# Designing a nanobody against a PqqD family protein

A phenylalanine on a β-strand stands out at this site on the target, a PqqD family protein from Sphingomonadales. The binder is a nanobody, with residues numbered sequentially along each chain rather than by an antibody scheme. Nothing is measured in a lab: structures and outcomes alike are computed.

Target sequence: MTIESECTIRKSENFVETVVDEELVLMHIVDGRFYALKDTGRHAWKLLDEHARFGDLVEAVCGDYDVSEKTCREELGRLFDDLRERTLVSIDC

Starting nanobody: QVQLVESGGGLVQAGGSLKVSCAASGRSISTYPMAWFRQAPGKEREFVSGIFWSGGTFYADSVKGRFTISRDNTKNTVSLQMDSLKPEDTAVYYCAAYRKVSDDDNSDYEPAYWGQGTQVTVSS

Computed backbone of the complex, before any changes:
């Protein structure tokens, strides 16, 4: 799925989170399944507290890397799709 | 690979306390995330509390502040101290150990090993 720059991304509320061995672990409080985010995924998750618009998230996350904006946008889009599939975020376009 | 056996359930009056324990064999629990779930009659099983291998803990909102999960790696046990019990806490309590499903950047863990459960009954 392609996420456009004007789409907004927001954290769901049915999860608890903690840091374990430098990974961000997200726990769904109903089914008990854990989801662990490393490195860029953990960074992007934290930035959702400051930015909702995907375009702003791309700028905030990808500004620290020496790669094309296209490549970085594609990787972030995949990450947020993965999070949506696990009901950890909602995406409104 | 790991067998889990719960104990310590029983009948207790509302406002009382009870401790349930989960003894593991076959493997050390130090390498597994562990959790307690519960299932009341006619309801789906629900998450109660979890503990990671590093000691970090999780609690469902309905038990936060009343229940305390702990782990003793030398006895290979996980325990749940339940204080200020309410009739709605009545359920079979299950111990579970997690399995890692994926090793990619986005790792999934699922509860894969379960005990037979221990009954906790809270009378009003």
């Amino acid at each position: 799925m392609t996420i456009e720059s004007e789409c907004t991304i927001r954290k769901s509320e049915n999860f608890v989170e903690t840091v374990v061995d430098e990974e961000l672990v997200l726990m769904h409080i109903v089914d008990g399944r854990f989801y662990a985010l490393k490195d860029t995924g953990r960074h992007a998750w934290k930035l959702l507290d400051e930015h909702a618009r995907f375009g702003d998230l791309v700028e905030a996350v990808c500004g620290d890397y020496d790669v094309s904006e296209k490549t970085c946008r594609e990787e972030l889009g995949r990450l947020f799709d993965d999070l949506r599939e696990r009901t950890l975020v909602s995406i409104d376009c | 690979q790991v067998q889990l056996v719960e104990s310590g359930g029983g009948l207790v009056q509302a406002g009382g306390s009870l401790k349930v324990s989960c003894a593991a064999s076959g493997r050390s629990i130090s390498t597994y995330p562990m959790a307690w779930f519960r299932q009341a009659p006619g309801k789906e099983r629900e998450f109660v509390s979890g503990i990671f291998w590093s000691g970090g803990t999780f609690y469902a909102d309905s038990v936060k502040g009343r229940f305390t999960i702990s782990r003793d790696n030398t006895k290979n046990t996980v325990s749940l101290q339940m204080d200020s019990l309410k009739p709605e806490d009545t359920a079979v309590y299950y111990c579970a150990a997690y399995r890692k499903v994926s090793d990619d950047d986005n790792s999934d863990y699922e509860p894969a090993y379960w005990g037979q459960g221990t009954q906790v009954t809270v009378s009003s």

Initially, the binder's CDR3 loop runs alongside target Arg33 to Leu37, while CDR2 covers a patch around target Val20 and Met27. Each variant is compared with the parent, the best design so far.

## 1. Phe58 to Tyr, Asp105 to Ser

Do these substitutions undermine the parent's predicted binding?

Result: No, the variant keeps pace, and the parent stays. Phe58 in CDR2 lies against target Val16, Thr18 and Met27, whereas Tyr keeps only Val16, suggesting this packing is dispensable. Position 105 grazes target Lys38 either way.

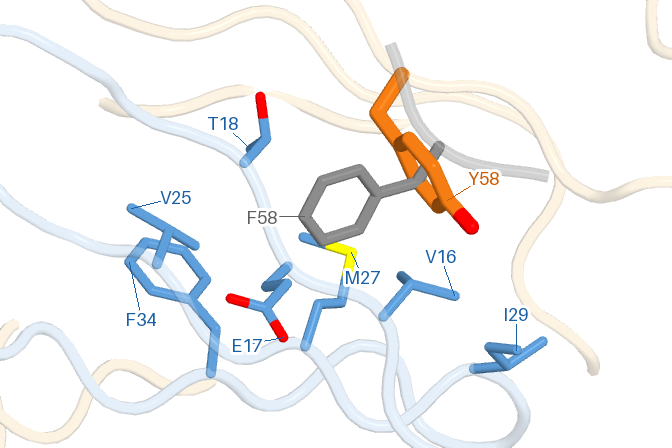
Phe58 to Tyr near target Val16, Thr18 and Met27, with the old side chain gray, the new orange and target residues blue. Here and below, any dashes link polar atoms that lie close in one sampled model; some don't hold up in repeat predictions, and the text doesn't count them.

## 2. Phe52 to Ile, Tyr59 to Phe

Does this pair make a better or a worse binder?

Result: Neither; predicted binding is comparable, so the parent stays. The smaller Ile52 holds target Val20 but loses Val25 and Phe34. A new hydrogen bond from binder Ser54 to target Asp21 may compensate. Position 59 remains peripheral.

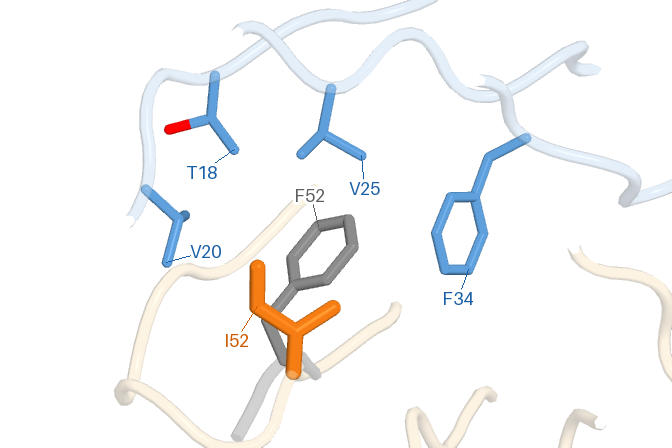
Phe52 to Ile near target Val20, Val25 and Phe34.

## 3. Ser54 to Tyr, Ser107 to Arg

Are these substitutions tolerated without loss of affinity?

Result: No, predicted affinity falls, and no reliable pose emerges. In the parent, Ser54 skims target Val20 and Ser107 pairs backbones with target Ala36. Either larger side chain could crowd the interface.

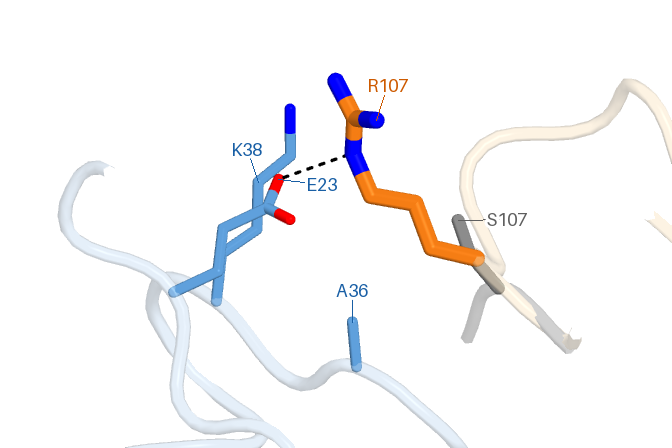
Ser107 to Arg near target Glu23, Ala36 and Lys38.

## 4. Asp103 to Gly, Tyr109 to Arg

Does this pair weaken what the parent does well?

Result: Yes, predicted binding weakens, and the pose is uncertain. Asp103 has no lasting target contact, but Tyr109 both packs against target Phe34 and bonds to its backbone. Losing that aromatic ring is the likelier cause.

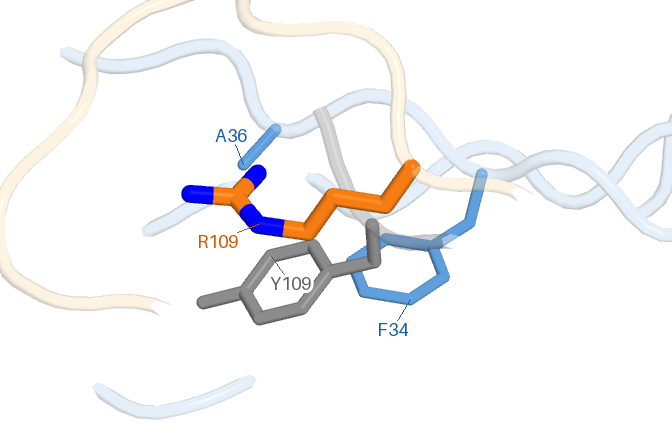
Tyr109 to Arg near target Phe34 and Ala36.

## 5. Ser107 to Gly, Asp108 to Tyr

Is the binder better or worse with these substitutions?

Result: It is predicted to be far better and becomes the parent. Gly107 keeps the backbone bond to target Ala36. Asp108 forms salt bridges with target Arg33 and Arg86; Tyr instead packs against both, along with Phe34 and Tyr35. Aromatic rings suit the flat, charged ends of arginines, and binder Glu110 now supplies a salt bridge to target Arg33. Binder Ser54 also bonds to target Asp21. The ring plausibly helps, though the two substitutions share the credit.

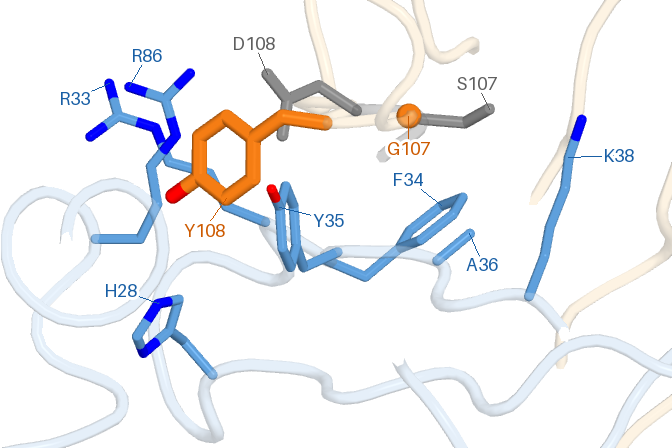
Asp108 to Tyr and Ser107 to Gly near target Arg33, Tyr35, Ala36 and Arg86.

## 6. Ser102 to Met, Tyr108 to Ser

Does affinity survive this pair?

Result: No, predicted affinity drops sharply. Ser108 reaches only target Tyr35, giving up Arg33, Phe34 and Arg86. Position 102 loses just a faint touch on target Arg86, so the missing ring probably matters more.

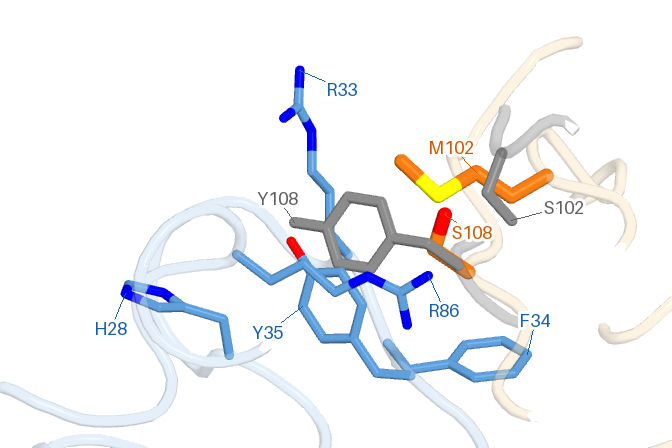
Tyr108 to Ser and Ser102 to Met near target Arg33, Tyr35 and Arg86.

## 7. Phe52 to Arg, Glu110 to Leu

Do these substitutions undermine the parent?

Result: Yes, predicted binding is weaker. Arg52 gains a salt bridge to target Glu23 but leaves Val25 and Phe34. Leu110 still touches target Arg33 but cannot pair with its charge. Since Ile52 sheds the same packing harmlessly, the lost salt bridge or a charge beside the greasy patch may be responsible.

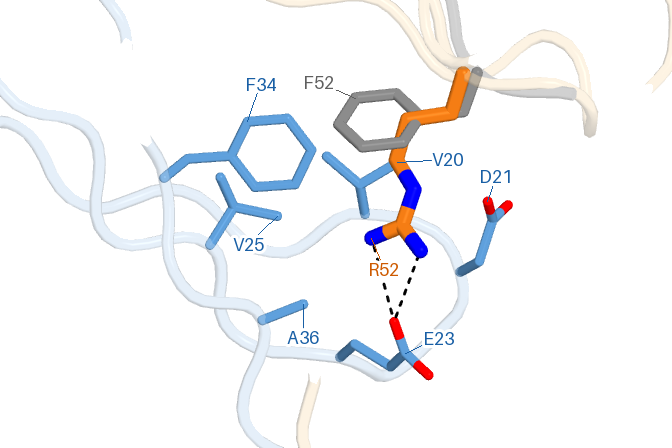
Phe52 to Arg near target Val20, Glu23, Val25 and Phe34.

## 8. Val101 to Pro, Asn106 to Gln

Does this pair yield a better or a worse binder?

Result: A better one in the prediction, and it becomes the parent. The longer Gln106 shifts from target Tyr35 to Leu37. Position 101 makes no steady contact either way, though proline may stiffen CDR3. Binder Trp53 gains target Glu23 and Ala36, and a like-charge approach between binder Asp104 and target Asp82 disappears.

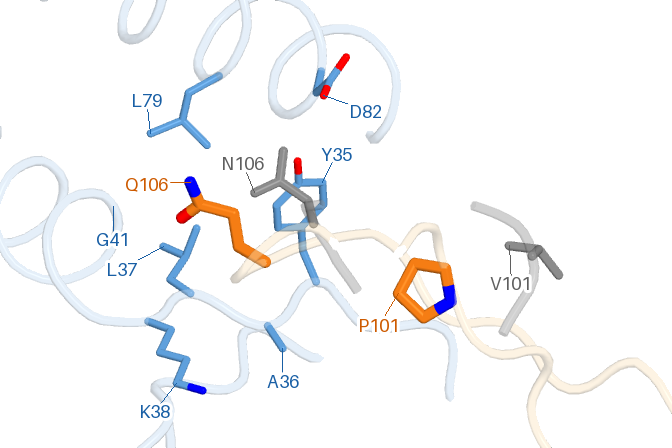
Asn106 to Gln and Val101 to Pro, with target Tyr35, Leu37 and Asp82.

## 9. Phe58 to Leu, Asp105 to Thr

Are these substitutions tolerated?

Result: No, predicted affinity declines. Leu58 keeps target Val16 and Thr18, trading Ile29 for Glu17 and Met27, while Thr105 loosens contact with target Lys38. Binder Trp53 and Ser54 lose target Glu23 and Asp21, respectively. The cost may lie in these scattered losses.

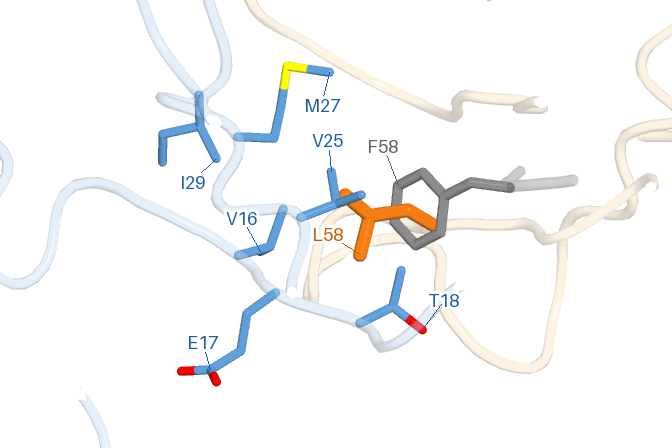
Phe58 to Leu near target Val16, Glu17, Thr18 and Met27.

## 10. Thr31 to Gly, Phe58 to Asp

Does this pair erode the parent's predicted binding?

Result: No, the variant builds on it and becomes the parent. Asp58 replaces the ring's packing with a hydrogen bond to target Thr18 and contact with Met27, chemistry that suits a hydroxyl beside a hydrophobic patch. Binder Phe47 gains target Asp31, and binder Trp53 gains target Val20. Position 31 in CDR1 stays clear of the target, though an indirect contribution is possible.

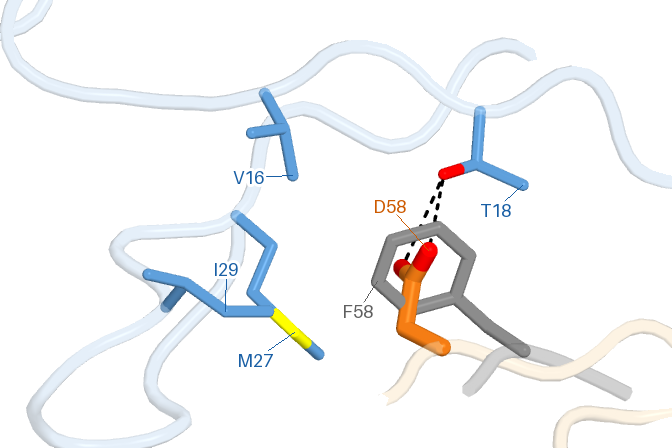
Phe58 to Asp near target Thr18 and Met27.

## 11. Tyr98 to Ser, Tyr108 to Arg

Do these substitutions make the binder better or worse?

Result: Far worse in the prediction, with no dependable pose. The parent's Tyr98 bonds to the backbone of target Gly32 and rests on Phe34. Serine is probably too short for either role, and Arg108 could repel target Arg33 and Arg86.

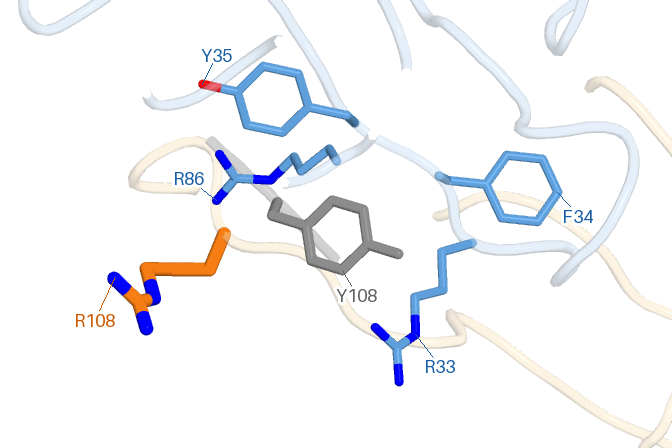
Tyr108 to Arg near target Arg33 and Arg86.

## 12. Tyr108 to Val, Tyr109 to Lys

Is affinity preserved with this pair?

Result: No, predicted affinity falls steeply, and the pose is unresolved. Both tyrosines touch target Phe34 in the parent. A short valine and a charged lysine probably cannot replace their broad surfaces.

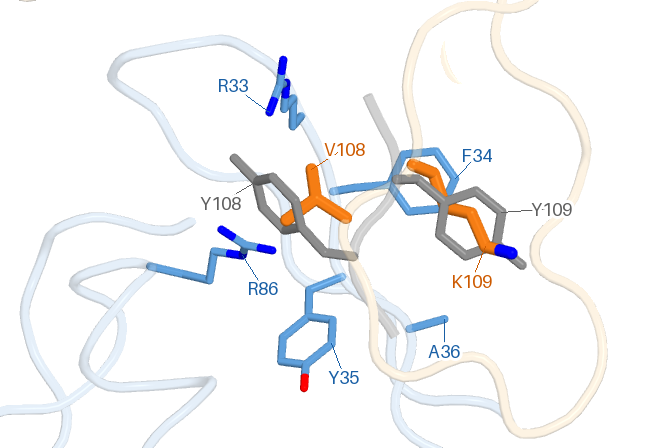
Tyr108 to Val and Tyr109 to Lys near target Arg33, Phe34 and Ala36.

## 13. Gln106 to Tyr, Tyr109 to Phe

Do these substitutions undercut the parent?

Result: Yes, predicted binding is much weaker. Tyr106 packs against target Lys38 but loses the hydrogen bond that the parent's Gln106 makes to its backbone. Phe109 retains target Phe34 but loses Ala36. Binder Phe47 and Asp58 also shed contacts, suggesting a wider loosening.

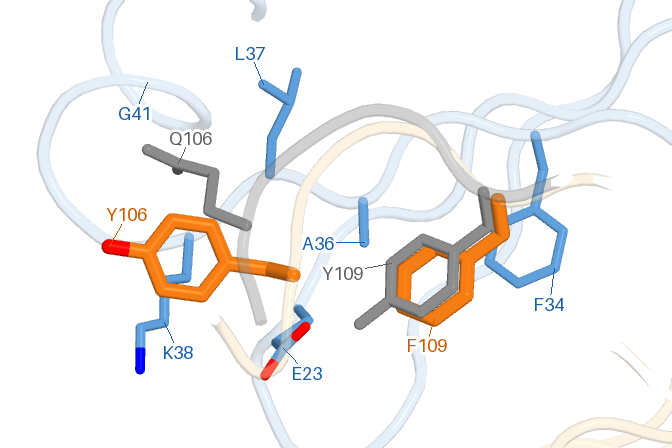
Tyr109 to Phe and Gln106 to Tyr near target Phe34, Ala36 and Lys38.

## 14. Asp58 to Phe, Tyr98 to Ile

Is this variant a better or a worse binder?

Result: It is predicted to be far worse. Phe58 loses the hydrogen bond to target Thr18. Ile98 still touches target Phe34 but has no hydroxyl for the Gly32 backbone. Earlier parents accommodate Phe58, which points toward position 98 as the larger cost.

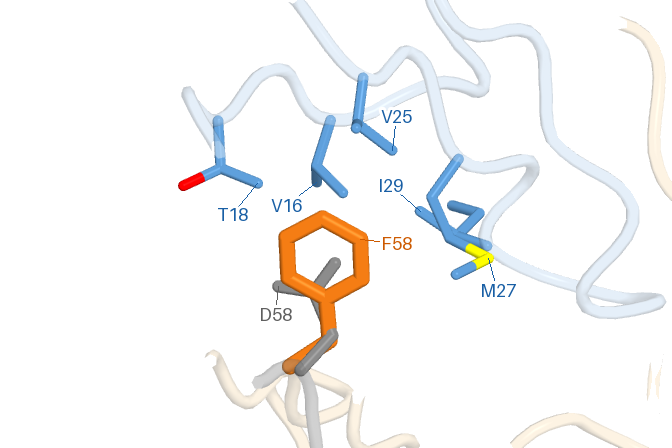
Asp58 to Phe near target Thr18 and Met27.

## 15. Tyr98 to Gly, Tyr108 to His

Can the binder take this pair without losing affinity?

Result: No, the predicted loss is large, and no convincing pose appears. Gly98 removes the side chain that meets target Gly32 and Phe34. His108 offers a smaller ring to the target's arginines, but its effect cannot be separated.

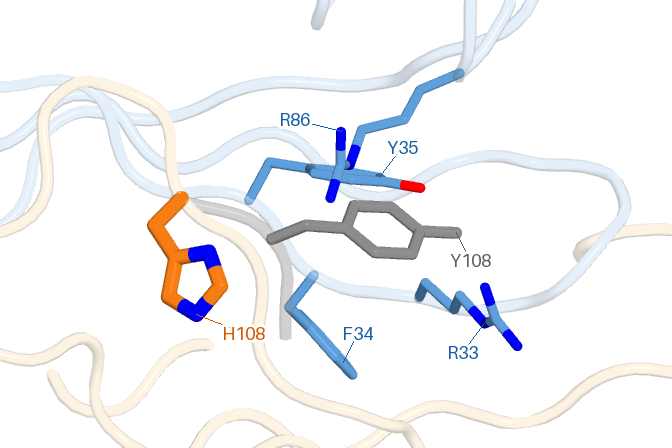
Tyr108 to His near target Arg33, Tyr35 and Arg86.

## 16. Trp53 to His, Gly107 to Asn

Do these substitutions undermine the parent's fit?

Result: Yes, predicted binding is far weaker. Trp53 spans target Val20, Val25, Phe34 and Ala36, whereas the smaller, more polar His makes no steady contact. Asn107 keeps the backbone bond to target Ala36 and adds Tyr35. The pose shifts, and a new salt bridge from binder Asp105 to target Arg86 apparently cannot make up for the uncovered patch.

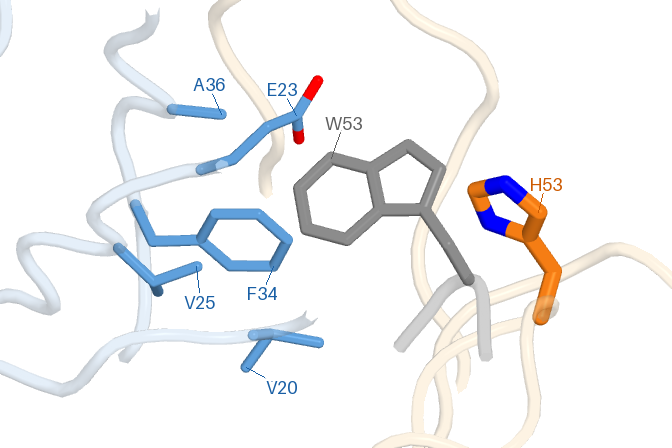
Trp53 to His near target Val20, Val25, Phe34 and Ala36.

## 17. Tyr98 to Leu, Pro111 to Gln

Does this pair leave the binder better or worse?

Result: Far worse in the prediction, without a trustworthy pose. Leucine cannot form Tyr98's hydrogen bond to target Gly32, a plausible cause. Pro111 only brushes target Arg33, but replacing it could also loosen CDR3.

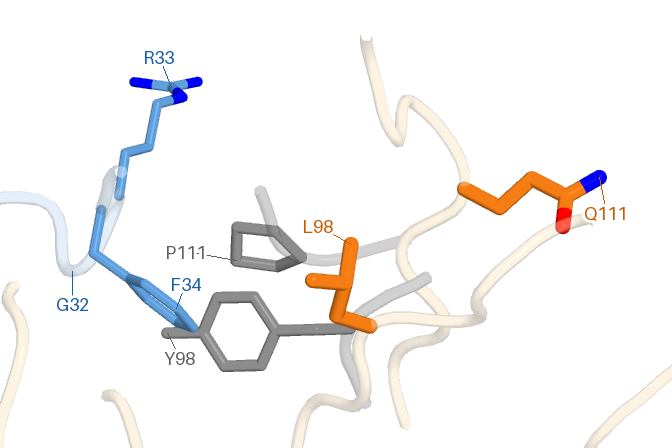
Tyr98 to Leu and Pro111 to Gln, laid onto the parent's pose, near target Gly32, Arg33 and Phe34.

## The resulting design

Variant 10 is the best overall, carrying Thr31 to Gly, Phe58 to Asp, Val101 to Pro, Asn106 to Gln, Ser107 to Gly and Asp108 to Tyr. It is predicted to bind far better than the start, with a confidently modelled interface.

Final sequence: QVQLVESGGGLVQAGGSLKVSCAASGRSISGYPMAWFRQAPGKEREFVSGIFWSGGTDYADSVKGRFTISRDNTKNTVSLQMDSLKPEDTAVYYCAAYRKPSDDDQGYYEPAYWGQGTQVTVSS

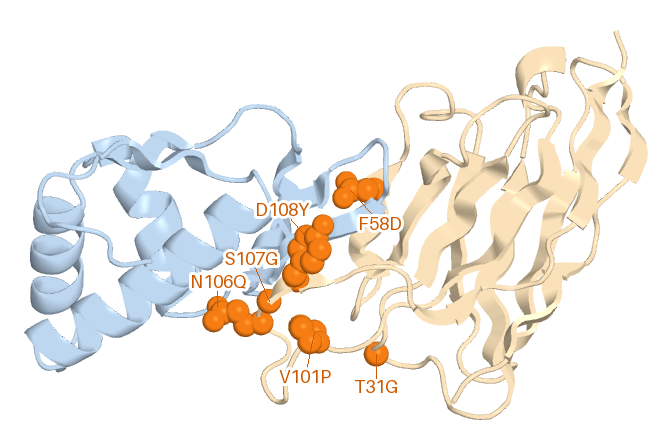
The final complex, with the target pale blue, the binder pale orange and side chains that differ from the start as orange spheres.

## What this target wants

The predictions favor an aromatic cluster around target Phe34: binder Tyr98 bonding to the Gly32 backbone, Tyr108 against Arg33 and Arg86, and Tyr109 beside Ala36. Binder Trp53, alongside Phe52, covers the target's Val20 and Val25 patch, while framework Phe37 and Phe47 rest near target Gly32.

They also favor a small residue at binder 107, where CDR3 pairs backbones with the target, and well-placed polar groups: Asp58 for target Thr18, Gln106 for the target Lys38 backbone and Glu110 for target Arg33.

Because substitutions come in pairs, individual roles remain inferences. The predictions argue against shrinking the rings at binder 53, 98 and 108, adding bulk at 107, or placing positive charge at 52, 108 or 109.